User: The target is a Roadblock/LAMTOR2 domain-containing protein from Archaea.

Target sequence: MQFGSDLGITNDDIEKISPQITFITSNADIEAIALVSQEGYQIAFSALPQYQVDGDQFCGLASALLMTGRSTIQTLFQEDLSEIIVRAQDGYIVITNAGRLVIVCAGTEIDTLMKTVKVTRIAAKNLFKIFEGR

Starting nanobody sequence: EVQLVESGGGLVQTGGSLRLSCTASGSIFSFNSMGWYRQVPGTQYELVAGITRRGSTQYEDSVKGRFTISRDNAKNTLYLQMNSLKPEDTGMYYCAGFSLDSFPHSWGQGTQVTVSS

The predicted pose of the binder on its target:
């Protein structure tokens, strides 16, 4: 996974982020993962070769969901967004707020959705702790 | 940094069979998926068969029913059983391993398959 550094992500930040990404990819049966800024800009993207969507398209779709979901939760509950889950019969996307950044995971094996949600929550919690002072 | 080495290619008559092997220098569980690719002259590599870590398989339409991807985790080896070979299957076949958290992906050097009429 390659990181863009033009969004204020330093090499020290990458060293702290990378173990959490490895945790997700080792413990979840996903086919694509992205990191985006809270504004939805792509920080990093990786996908298995059969995925037909490039990083700009993947992150753009995730950003649209993120902005709408955040607005919805703030309007209805005056709370920060925690996660978005969109599922189909044979596909899903999980968008999880990790504070400094947002984690986006996608897969096609729907029976792995809950495992992906749980694994991503653990990684997001760890990233919140690591970057608590922003 | 897992290295992949293909073997088992060669010359075979139409209707014949070959079994390709791909041996990894490390655990194949480190990959989120693996696959066999072939190079069509003048184009990019084509996925022939793929297998995810969970074991789900995918095949190119032209090889369905003739080719079978499998793996032996204890030997860190990926296989492609190629039956009912056709001249159109001629090409350089590559083993590849894909990890979502690593870049670049791992590729072998390839093994030649030639199917004579």

All structures and binding effects here are computed predictions that only experiments could confirm.

For round 1, describe the binding consequence of the nanobody variant L100M/H105R or two.

Model: Predicted decline. In the starting binder, L100 in CDR3 nestles among target residues T25, I30, E31, S46, A47 and L48, and its backbone hydrogen-bonds to S46. H105, in the same loop, has no lasting contact. The variant cannot be placed reliably on the target. Disturbing the leucine's fit is a plausible cause, though the two changes are not separated. The starting design remains the parent sequence.

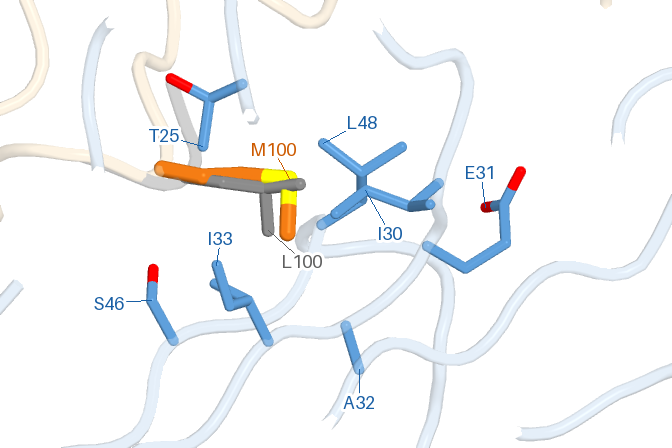
L100M is shown with target residues including T25, I30, S46 and L48, with the old side chain gray, the new one orange and the target's residues blue. These views use one predicted model apiece and draw its polar contacts as dashes; only those that persist from model to model count as bonds in the text.

User: State how N32H alters the interaction in round 2.

Model: The predicted interaction is diminished. The binder's N32, in CDR1, hydrogen-bonds to the backbone of target T25 and rests against L48. With histidine, the binding position becomes uncertain, perhaps because the ring cannot reproduce the amide's bonding geometry. The change is dropped.

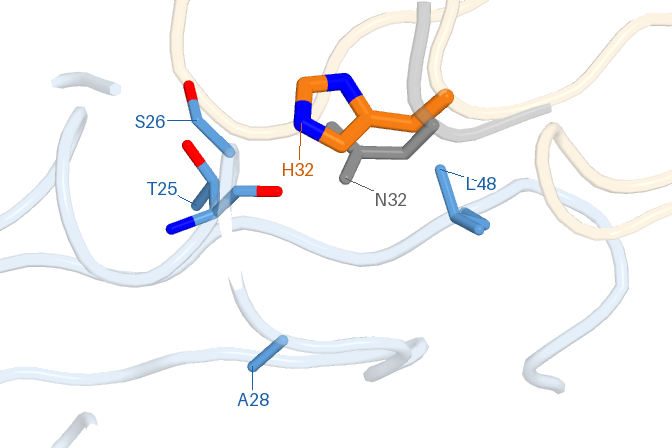
N32H is shown with target T25, S26, A28 and L48.

User: Round 3, S56R: good idea or bad idea for binding?

Model: Neither, really. Predicted binding holds about steady. S56 in CDR2 hydrogen-bonds to target E109, whereas arginine bonds to target T108 and lies against E109. That looks like an even trade, and the parent sequence stays.

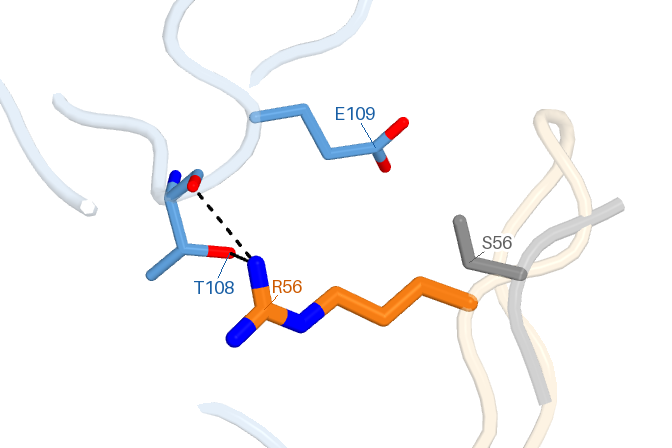
S56R is shown with target T108 and E109.

User: In round 4, is L100P/D101G a gain-of-affinity change?

Model: No, it greatly reduces predicted affinity and is discarded. Next to the binder's well-packed L100, D101 forms a backbone-to-backbone hydrogen bond with target M1, bonds to T22 and touches T25. The variant has no dependable modelled position. Proline restricts the backbone and glycine loosens it, so together they may distort CDR3 while removing useful side chains.

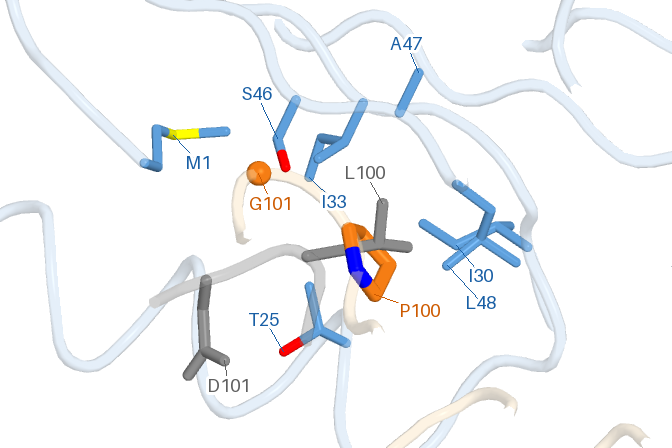
L100P/D101G is laid onto the earlier design's pose, near target M1, T25, S46 and L48.

User: Briefly describe the binding consequence of S33A/Q58S in round 5.

Model: Large predicted improvement. Binder position 33, in CDR1, still touches target L48, and position 58, in CDR2, still touches target Q50, while binder S56 loses its hydrogen bond to E109. Alanine may suit a nonpolar leucine better than serine does, but the contacts do not really explain the gain, and neither change can claim it alone. This becomes the parent sequence.

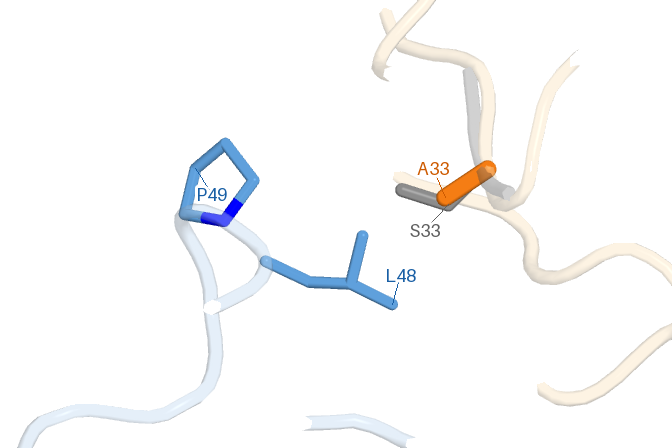
S33A is shown with target L48 and P49.

User: How does R53S alter the interaction in round 6?

Model: The predicted interaction is greatly diminished. R53 in CDR2 hydrogen-bonds to the target backbone at T25 and A28 and forms a salt bridge with D29. Serine, short and uncharged, probably cannot replace these links, and no reliable complex emerges. R53 stays.

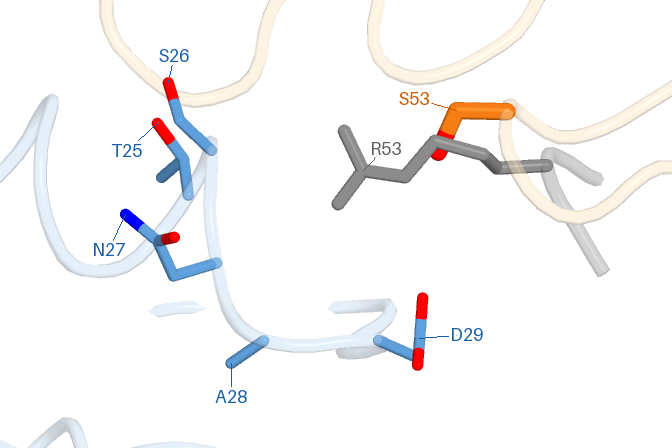
R53S is shown with the target stretch from T25 to D29.

User: Round 7, S56R on the current parent sequence: good idea or bad?

Model: Good idea, predicted affinity rises. Binder S56 now only grazes target E109, while arginine again bonds to T108 and lies against E109. Unlike in round 3, serine has no hydrogen bond to give up, which may explain the different result. S56R joins the parent sequence.

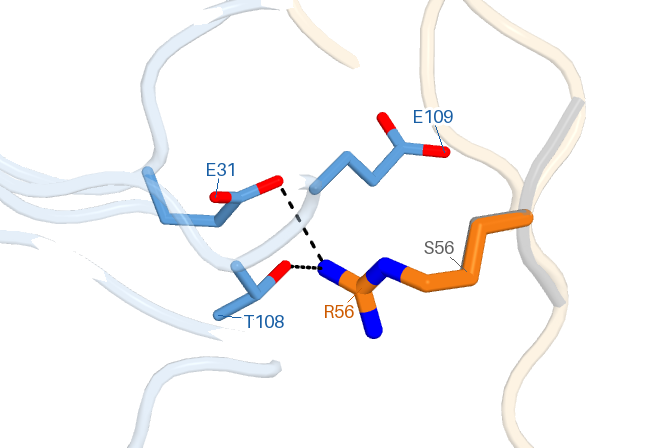
S56R is shown with target E31, T108 and E109.

User: Does A33V gain affinity in round 8?

Model: No, predicted affinity falls sharply. Binder A33 sits against target L48, and with valine the binder's placement is uncertain. Both side chains are nonpolar, so the likely problem is too little room for a branched one. Alanine is kept.

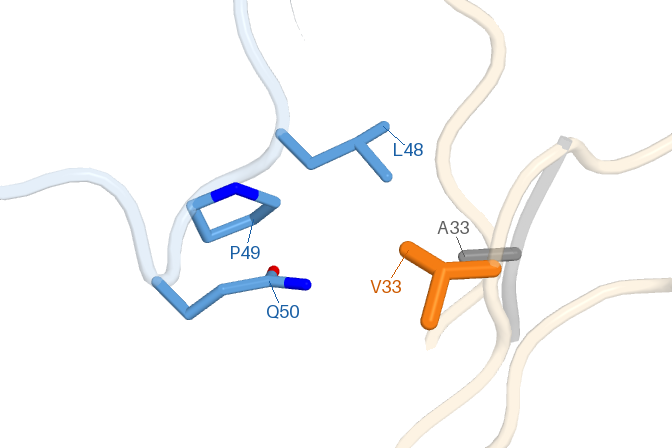
A33V is shown with target L48, P49 and Q50.

User: Sum up the binding consequence of N32R/R54S in round 9.

Model: Large predicted decline. Binder N32 bonds to the backbone of target T25, while R54 in CDR2 forms salt bridges with target E109 and D111 and leans on D29 and T112. The variant cannot be positioned with confidence. Losing either side chain could be responsible, and neither change is kept.

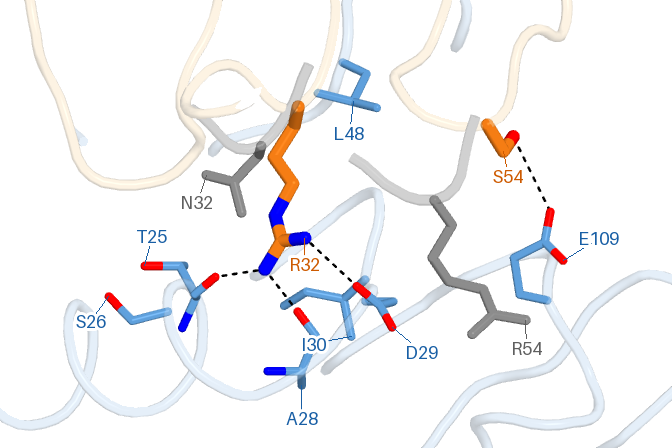
N32R/R54S is shown with target residues including T25, D29, L48 and E109.

User: State how N32D/R53Y alters the interaction in round 10.

Model: The modelled interaction is much weaker. Binder D32 only brushes target T25 and L48, plausibly because aspartate lacks asparagine's hydrogen-bond donor. Y53 keeps neither arginine's bonds to the target backbone nor its salt bridge with D29. Binder R54 switches to D29, giving up E109 and D111. The parent sequence stands.

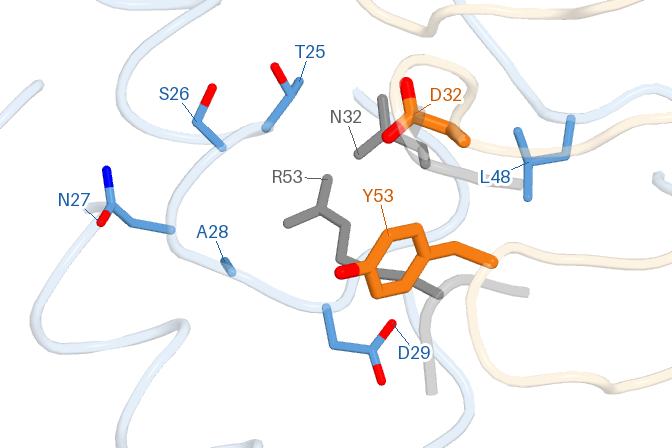
N32D/R53Y is shown with target T25 through D29 and L48.

User: Round 11, R53G/S102E: good or bad for binding?

Model: Bad; predicted binding drops steeply. Glycine loses R53's links to target T25, S26 and D29. In CDR3, E102 only skims target M1, as serine does, although binder D101 gains a backbone hydrogen bond with M1. Given round 6, the missing arginine is the likelier cause. Both changes are dropped.

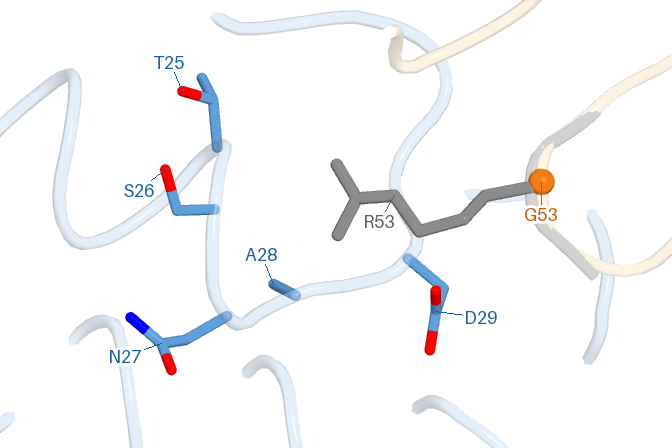
R53G is shown with target T25 through D29.

User: Is R53Y/F103L a gain-of-affinity change in round 12?

Model: No, it strongly reduces computed affinity. F103 in CDR3 has only faint contact with target M1 and Q2, so replacing R53 and its polar bonds is again the main suspect. The variant's placement is too uncertain to confirm that, and the parent sequence is unchanged.

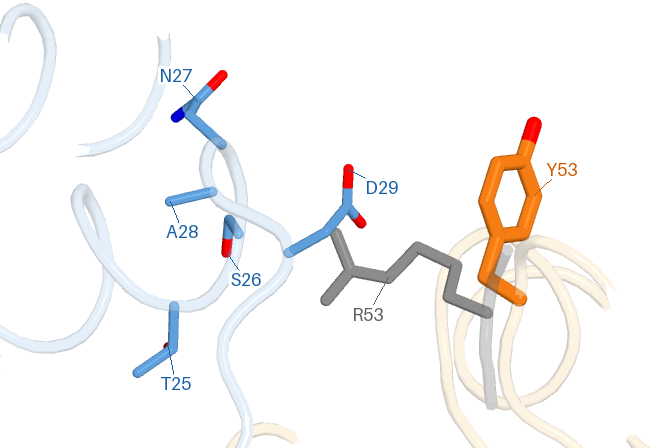
R53Y is laid onto the earlier design's pose, beside target T25 through D29.

User: Describe the binding consequence of S102L/F103N in round 13 or two.

Model: Predicted improvement. Where binder S102 hardly reaches target M1, leucine settles against M1, F3 and S18. N103 makes no lasting contact, and binder D101 regains its backbone bond with M1. Nonpolar packing against methionine and phenylalanine plausibly helps, though neither change is tested alone. Both enter the parent sequence.

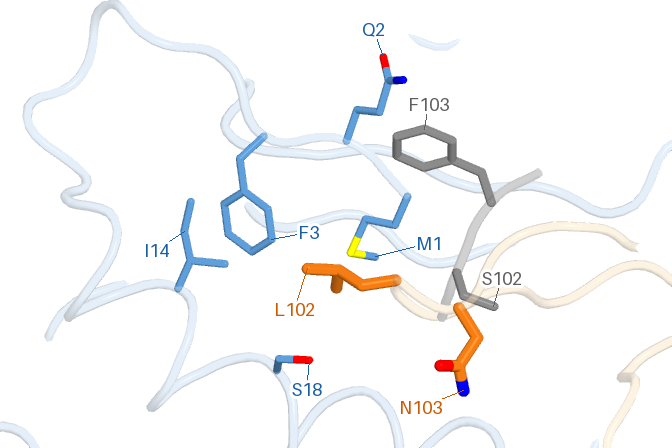
S102L/F103N is shown with target M1, Q2, F3, I14 and S18.

User: How does L100W/L102P alter the interaction in round 14?

Model: It is predicted to be greatly diminished. Tryptophan additionally reaches target A32 and I33 but loses the backbone bond to S46, and proline gives up L102's packing. Binder N32 and R53 lose their bonds to target T25, as does D101 to M1. The bulky ring, the proline or both may push the loops out of position. Neither is kept.

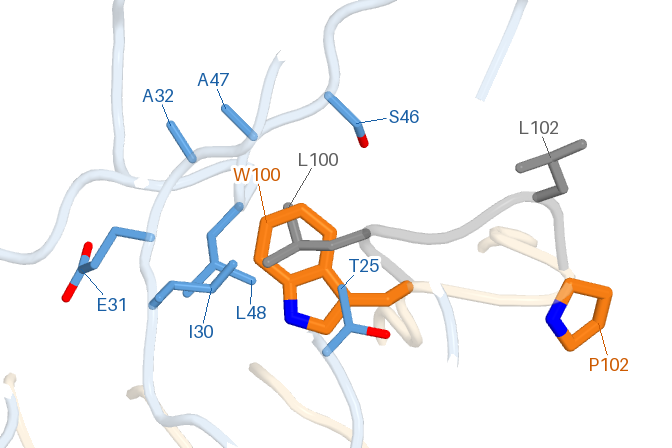
L100W/L102P is shown with target residues including T25, I30, A32, S46 and L48.

User: Round 15, N32L/R54E: good idea or bad?

Model: Bad idea; predicted binding falls a long way, with no trustworthy placement of the binder. Leucine's side chain cannot make N32's hydrogen bond to target T25, and glutamate would put negative charge near target D29, E109 and D111. Either could account for the loss. The parent sequence stays.

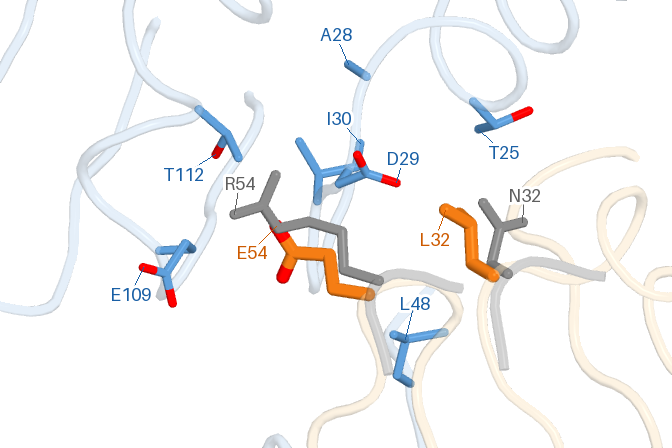
N32L/R54E is shown with target residues including T25, D29, E109 and T112.

User: Does R54S/L100W gain affinity in round 16?

Model: No, expected affinity is far lower. Binder S54 loses the salt bridges to target E109 and D111. W100 again reaches target A32 and I33 without bonding to S46. Binder N32 and R53 lose their bonds to T25, and A33 leaves L48. The resemblance to round 14 suggests tryptophan displaces neighbouring loops, though it is never tested alone. The pair is discarded.

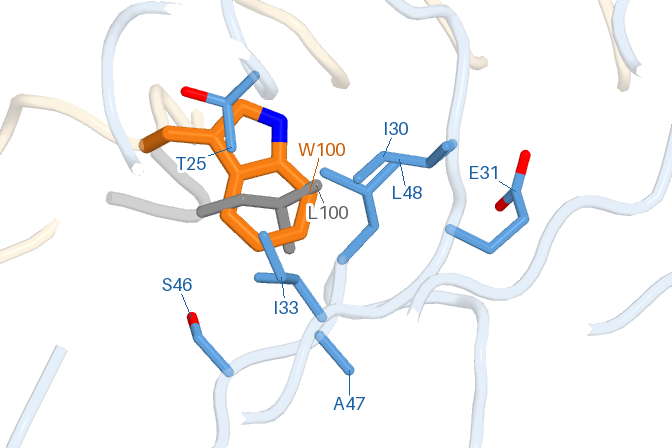
L100W is shown with target residues including T25, I33, S46 and L48.

User: Briefly, what is the binding consequence of F29L/S99N in round 17?

Model: Predicted improvement. Binder position 29, in CDR1, has no consistent target contact before or after, and position 99, in CDR3, only grazes target S46 either way. The contacts do not explain the gain. Both changes are carried forward.

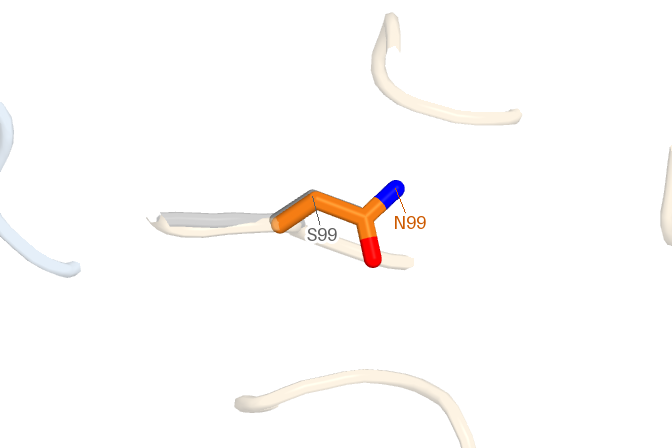
S99N is shown with no target residue close enough to be drawn.

User: State how A33V/S58R alters the interaction in round 18.

Model: The predicted interaction is greatly diminished. Binder V33 still meets target L48, and R58 makes fuller contact with Q50 than serine does. However, binder R53 loses its salt bridge with D29, R54 its packing against E109, and D101 its contact with target I21. Round 8 points to crowding by valine, though arginine may contribute. Neither change is kept.

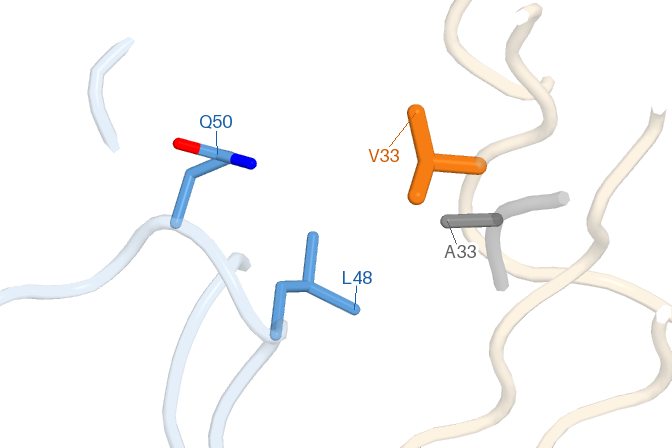
A33V is shown with target L48 and Q50.

User: Which design is best overall, and what does this target want from a binder?

Model: The best carries F29L/S33A/S56R/Q58S/S99N/S102L/F103N. It is predicted to bind far better than the start, with a confidently modelled interface.

Final sequence: EVQLVESGGGLVQTGGSLRLSCTASGSILSFNAMGWYRQVPGTQYELVAGITRRGRTSYEDSVKGRFTISRDNAKNTLYLQMNSLKPEDTGMYYCAGFNLDLNPHSWGQGTQVTVSS

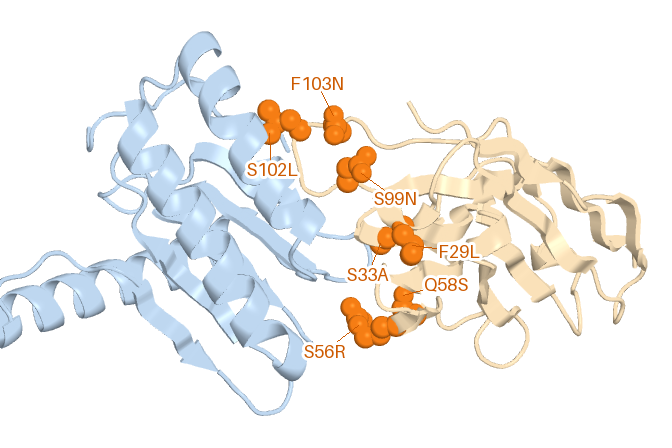
The whole final complex is shown with the target pale blue, the binder pale orange and the side chains that differ from the start as orange spheres.

The predictions favor arginines in CDR2 facing the target's acidic residues. In the final model, binder R53 pairs with D29 and bonds to the target backbone, R54 pairs with E109 and D111, and R56 now pairs with E31. In CDR1, they favor asparagine at 32, bonding to the backbone of target T25, and a small alanine at 33 against L48, which arrives together with serine at 58.

In CDR3, they favor leucine at 100 amid target T25, I30 and S46 to L48, aspartate at 101 bonding to M1 and T22, and leucine at 102 against M1, F3 and S18. Binder F98 and framework L47 add nonpolar contact with target P49.

The predictions argue most directly against replacing binder R53, or placing histidine at 32 or valine at 33. Combined changes also caution against other replacements at 32, losing the positive charge at 54, tryptophan at 100, and proline at 100 or 102. Reaching more of the target brings no predicted benefit in these rounds when the surrounding hydrogen bonds and salt bridges give way.